Side-chain edits in a nanobody against a pentapeptide repeat protein

The starting design was a 126-residue nanobody modelled against a Planococcaceae protein, or possibly one domain of it, containing eight pentapeptide repeats. All structures and binding effects described here were computed rather than measured, and the predictions may be mistaken.

Target sequence: MKKSKRAEPLISESLDVKTFQEALDDYYLADCKISQETIAYEAGEAMHVDKVIFENVNFLEVQWPRSEFIDVQFINCDLSNADFSRSVFHRAEFHNSKLVGTNFAEAGIRHTLFKDCVLNYAVFGFSLCNTSRFESSLMRYADFYEAELKQTEFTGCDLNEVNFVETSLNGVDLSSNSFENIQVTIEKLAGCKVSEPQALAFARQLGLEIG

Starting nanobody: EVQLLESGGGLVQPGGSLRLSCAASGFTSDFYFDSWVRQAPGKGPEWVSGIYSFPGSTYYADSVQGRFTISRDNSKNTLYLQMNSLRAEDTAVYYCARADDFYPYRPGRGGEFDSRGQGTLVTVSS

The two are predicted to dock like this:
């Protein structure tokens, strides 16, 4: 199977800067840059966000399940405890952003980058991550229970205490990441690339004594 | 490459119902957005409804919200459109379309589909 390269967001270099209230049209937000704001909008319906840059935005625990984020960048944003469950992210990027406890359960995530983020306690249970990348991010206690990881990479991340129970790690390279403990299903480790210390950690999980 | 074939169109009274089907064959990725698009005589295409292959979220144009239901049977690789409370203005050729690396097509927004079927005619008339 050939690896596909992650596609970048298709966003104009010249976007109008608007407030969230100015840009919002009946749950639809497009073709703008929103900067230095706190958003506390309770949509009530699925949001549709298309070709938008959020910069220095605090998403105050928004409840936006089943929403669409297509060609979107979040730069230096606080998305802590936001609910994006069952949402779709297509060609999205999160840079230098706080995603503590953010809910991505059952989300479809494709061509998406999380770089230099804090994803501690973020929830990706039952999600599909396809052609996506987690890079240089803190992900302690993140939950990937029964997630599907296709052509998805973790590079230079802190994965300590991440839950990968019931998630196949076939084709996943963990060797550039760090963890002391990680929750896995042993039967689903086949094909996972690990460093020597990581291999020893898993051997101890099986009850081996290393001499 | 995906091939799409619509069926289920016909003549129906106002207030009636029809169920359209769209069978897909050929290569299918595991992430795509399927749509129903219609084109009335002498008018441009109008997006009607869409559904993601995962997580299965559904979306509707305002003109059909509450009357039409899009669904998908993955075991048969078939897309459906249940159309209820039909009106004369619903008369059109209905097409199914698939996009797999790109956003759902919406009215007033640009977009491309990777595949499109031949269409099935729906006529709503007394």

Residues are numbered sequentially along each chain, without an antibody numbering scheme. All three binding loops of the nanobody lay against the target's strands and adjoining loops. In CDR1, D30 formed a salt bridge with target K150, and F31 rested on target V88, H90 and R110. CDR2 stretched from target R66 and E68 to a patch around G108 and L128, while CDR3 reached from target R110 across to Y28 and H48. Each candidate was made from the running best, initially this design, and compared with it.

The first candidate combined P55L and S57Q in CDR2. P55 had rested against target R86, and S57 had hydrogen-bonded to that residue's backbone. The pair was predicted to be damaging, and no reliable pose emerged. Losing proline's rigidity or serine's short hydrogen bond could have been responsible.

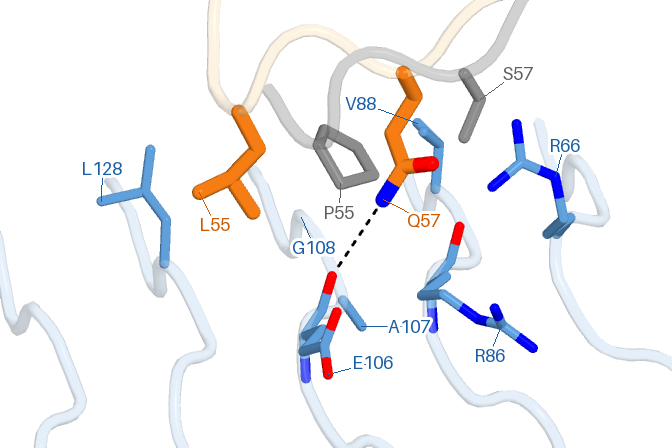
P55L and S57Q are shown near target R66, R86 and V88, with old side chains in gray, new ones in orange and target residues in blue. Here and below, any dashes link polar atoms that lie close in one sampled model; a bond that most other predictions lack is treated as absent in the text.

In CDR3, P104S replaced a proline that only grazed target I70. This edit was expected to help, and it entered the running best. Serine made the same marginal contact, so the contacts did not explain the gain, although a freer backbone may have let the loop settle differently.

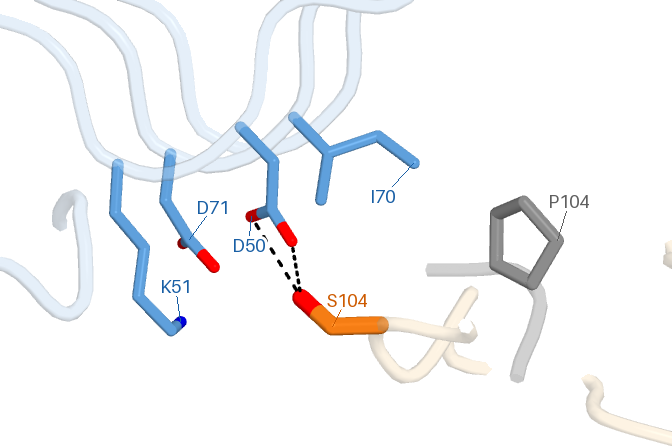
P104S is shown near target D50 and I70, with the old binder laid onto the new pose.

Y59T changed a CDR2 tyrosine that lay against target E68 and hydrogen-bonded to the backbone of target R66. By the model, this candidate was far less likely to bind, and its placement was uncertain. With serine at binder position 57, the short threonine probably left this part of the target poorly covered.

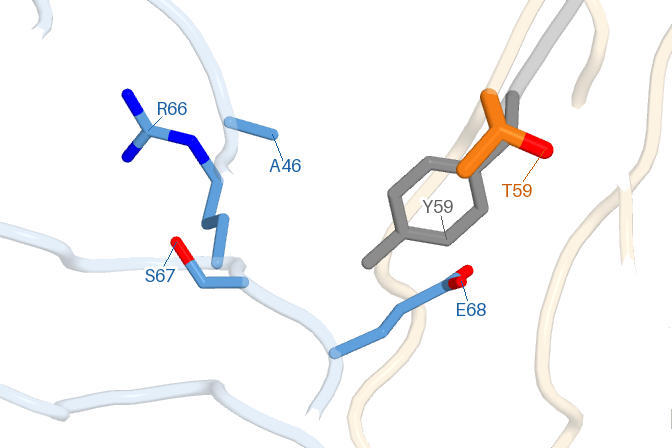
Y59T appears beside target R66, S67 and E68.

The next candidate paired F31Y with R106Y. In the running best, F31 contacted target G108, R110 and L128, and R106 formed a salt bridge with target D50. Together the edits were expected to hurt greatly, and they gave no dependable pose. Burying a new hydroxyl or losing the charge pair might have been costly, but the two effects were not separated.

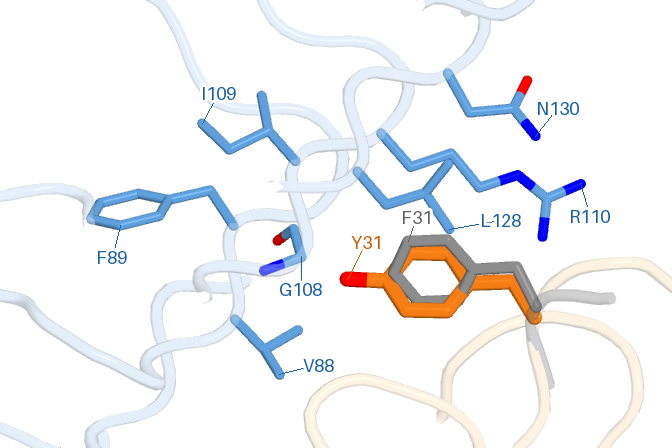
F31Y is drawn among target G108, R110 and L128.

F54H and F102H put histidine in place of two phenylalanines. F54 had covered target E106, A107, G108, S127 and L128, while F102 had leaned on target H90. The combination was predicted to be severely damaging. No trustworthy complex resulted, but smaller, more polar rings would plausibly have packed less well on these surfaces.

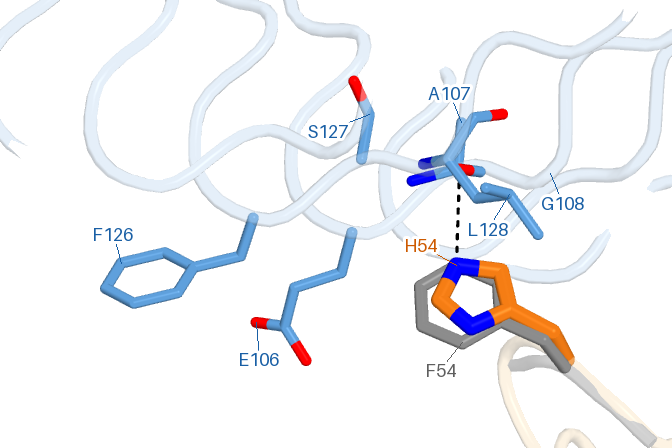
F54H is shown with target A107, G108, S127 and L128.

Y59E exchanged the tyrosine at target R66 and E68 for an acid. The model made this candidate much less likely to bind and could not settle its position. Besides removing the ring, the edit may have brought a negative charge too near target E68.

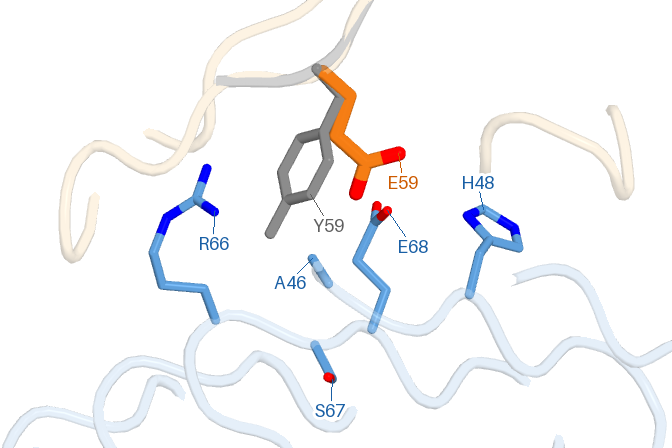
Y59E appears near target R66 and E68, with the variant laid onto the earlier design's pose.

D101V and R106I made two charged CDR3 residues hydrophobic. D101 had formed backbone hydrogen bonds with target H90 and R91 and a salt bridge with target R110, while R106 had paired with target D50. These edits were expected to hurt badly, and the pose was unresolved. Neither new side chain could pair with a charge, which may have mattered on so polar a surface.

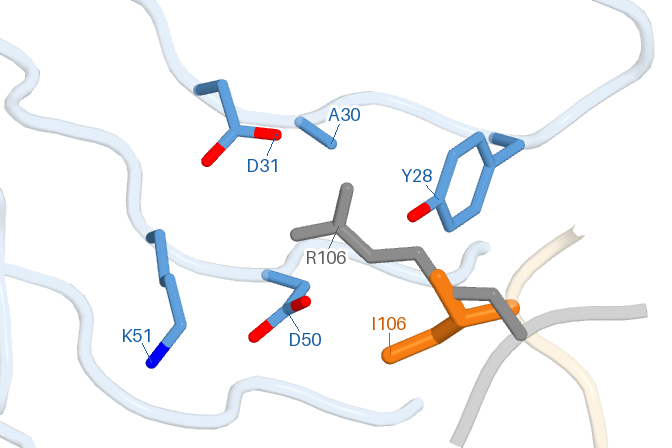
R106I is drawn near target Y28, D31 and D50.

F54I placed a branched aliphatic side chain where the ring had covered the target patch around G108 and L128. It was predicted to be highly damaging, with no convincing pose. Hydrophobicity alone therefore seemed insufficient. Alanine and glycine leave the backbone exposed, and a broad, flat ring probably suited target A107 and G108 better.

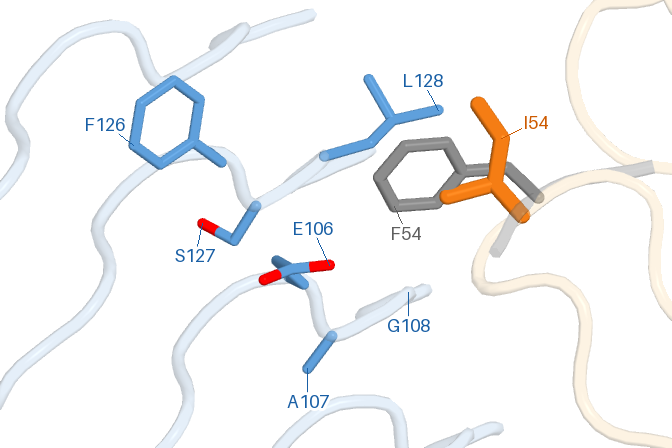
F54I is shown against target A107, G108 and L128.

D101Q and R106K kept both positions polar while altering the partners of target R110 and D50, respectively. This candidate was far less likely to bind, by the model, and could not be placed reliably. Glutamine lacked aspartate's charge, and lysine lacked arginine's planar hydrogen-bonding group, so either edit could have contributed.

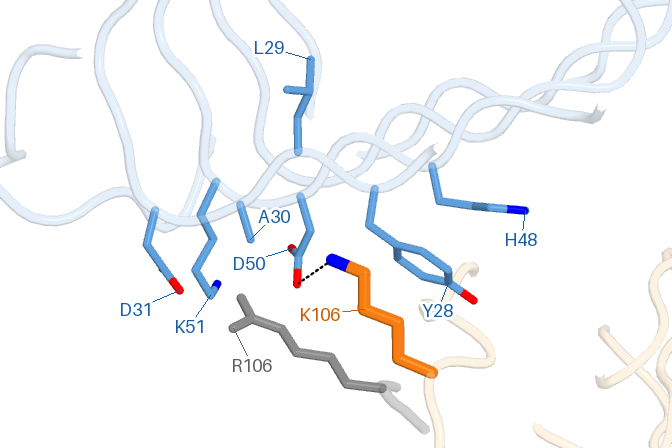
R106K appears beside target D31, H48 and D50.

P55K substituted lysine for the proline resting on target R86. The edit was expected to hurt considerably and yielded no clear pose. Repulsion from that arginine was one possible cause. Loss of the proline's hold on the CDR2 turn was another, and would also have fitted the earlier candidate containing P55L.

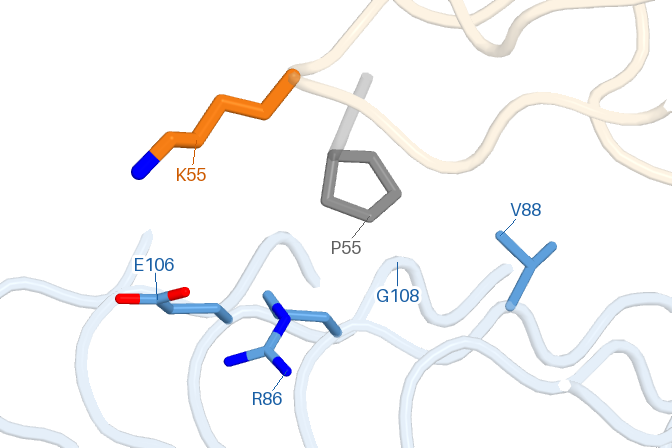
P55K is shown near target R86 and V88, with the variant laid onto the earlier design's pose.

S57L and Y59T together replaced the serine bonded to the backbone of target R86 and the tyrosine touching target R66 and E68. The pair was predicted to be strongly advantageous and joined P104S in the running best. L57 lay against target R66 and V88, while T59 only brushed target H48 and E68. Binder R109 gained a salt bridge with target D50, although binder T58 lost a backbone hydrogen bond to target R66 and binder D101 lost its salt bridge with target R110.

Because Y59T alone had been predicted to be very damaging in the same background, leucine made the difference when threonine was present. It probably supplied nonpolar packing against the valine and the hydrocarbon stem of the arginine. Whether it would have helped beside Y59 was not tested.

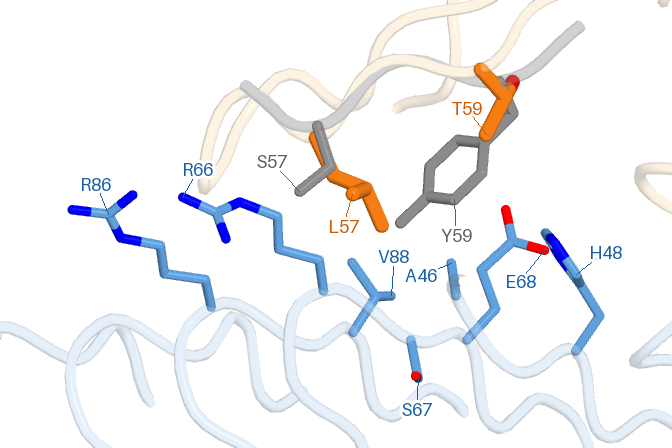
S57L and Y59T are drawn with target H48, R66, E68 and V88.

L57Y then enlarged the residue lying on target R66 and V88. By the model, binding became much less likely, and no pose was well supported. The long, rigid tyrosine may not have fitted a space that accommodated leucine.

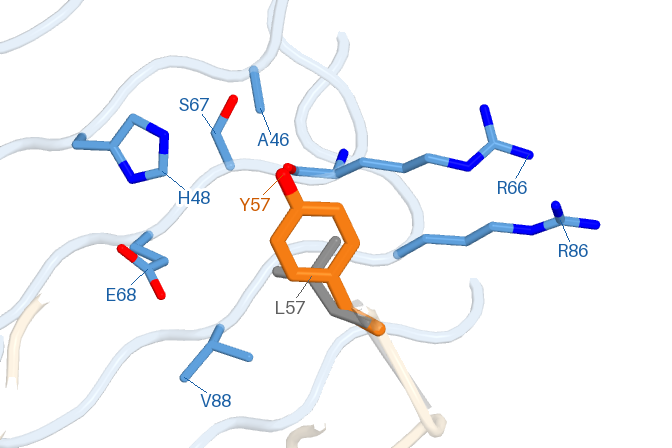
L57Y appears near target R66 and V88, with the variant laid onto the earlier design's pose.

Another CDR2 candidate carried Y52W and P55Q. Y52 had hydrogen-bonded to target E68 and pressed against both it and target V88, while P55 had contacted target R86. The edits were predicted to be very damaging, leaving the binding geometry uncertain. A bulkier ring without the hydroxyl, a loosened turn, or both could have accounted for this.

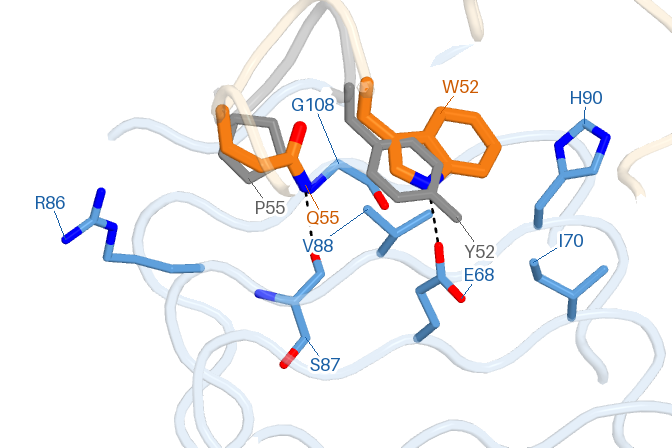
Y52W and P55Q are shown with target E68, R86 and V88.

Y52N altered the tyrosine at target E68 and V88 on its own. It was expected to hurt severely and produced no credible pose. Asparagine can donate hydrogen bonds, but it was probably too short to reach the glutamate or cover the valine.

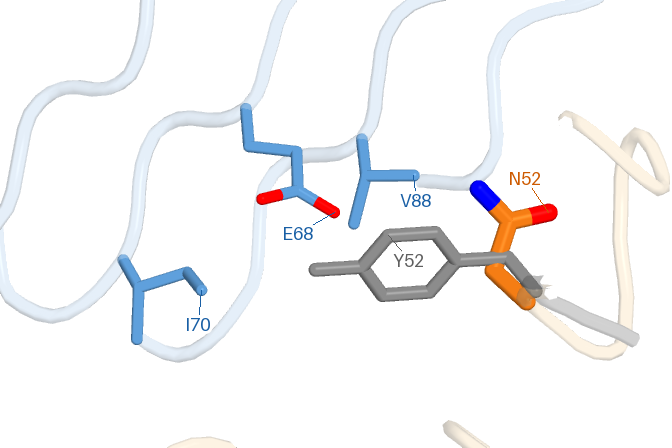
Y52N is drawn beside target E68, I70 and V88.

R106Y and P107R changed neighbouring CDR3 residues, neither of which held a steady target contact in the running best at this stage. The candidate was more likely to bind, by the model, and both edits were kept. Y106 lay against target Y28 and H48, while R107 formed salt bridges with target D25 and D26 and also touched Y28. Elsewhere, binder S104 gained a hydrogen bond to target E68 and binder R109 settled against target Y28, while binder Y52 lost its packing on E68.

Aromatic packing and charge pairing with the acidic loop both offered plausible explanations, and neither edit was isolated. R106Y had fared very differently alongside F31Y, but that candidate had a different second edit and came from a design in which R106 still paired with target D50.

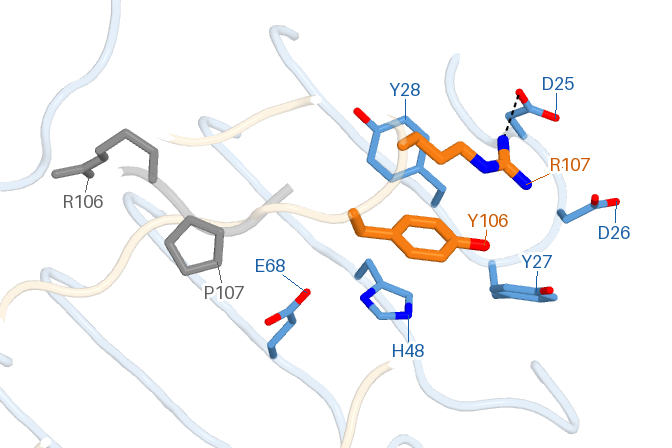
R106Y and P107R are shown near target D25, D26, Y28 and H48, with the old binder laid onto the new pose.

F31M and Y52R replaced two aromatic residues. F31 now rested on target R110, L128 and N130, and Y52 still bonded to target E68 and covered target V88. This pair was predicted to be heavily damaging, with no reliable placement. Arginine could in principle have paired with the glutamate, but losing one or both flat rings probably cost more than any such gain.

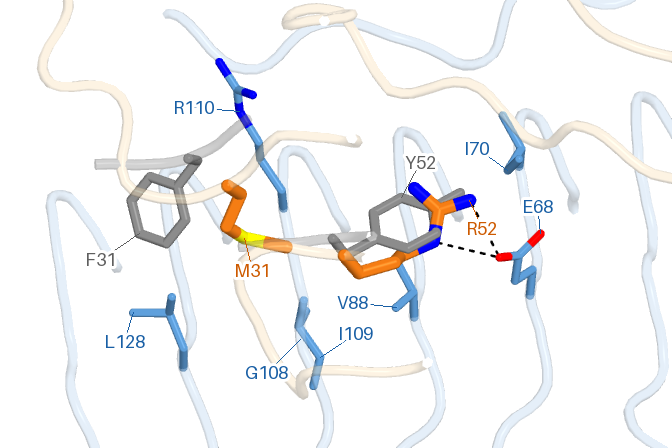
F31M and Y52R appear among target E68, V88, R110 and L128.

The best design overall carried S57L, T59 in place of Y59, P104S, R106Y and P107R. By the model, it was far more likely to bind than the starting design, and its interface was predicted with confidence.

Final nanobody: EVQLLESGGGLVQPGGSLRLSCAASGFTSDFYFDSWVRQAPGKGPEWVSGIYSFPGLTTYADSVQGRFTISRDNSKNTLYLQMNSLRAEDTAVYYCARADDFYSYYRGRGGEFDSRGQGTLVTVSS

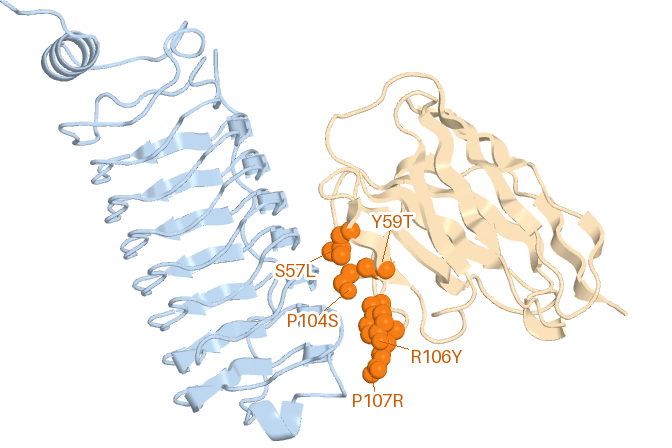
The whole final complex is shown with the target in pale blue, the binder in pale orange and the side chains that differ from the start as orange spheres.

Against this target, the predictions favored a binder with a closely fitted CDR2. It had tyrosine at 52 to reach target E68 and V88, phenylalanine at 54 over the target patch around G108, and proline at 55 against target R86. Leucine at 57, accompanied by threonine at 59, covered target R66 and V88. In CDR3, the predictions favored serine at 104 and a tyrosine and arginine at 106 and 107, facing target Y28, H48 and the acidic D25 and D26. Binder F31 and F102 added aromatic packing, while binder D30, D101 and R109 paired with opposite charges on the target, although none of these was edited alone.

The predictions argued against replacing binder F54 with an aliphatic residue, shortening Y52, putting lysine at 55 or a large ring at 57, and removing Y59 without leucine at 57. Overall they favored keeping the fitted rings and the CDR2 proline, while extending CDR3 toward the target's aromatic and acidic residues with side chains of complementary shape and charge.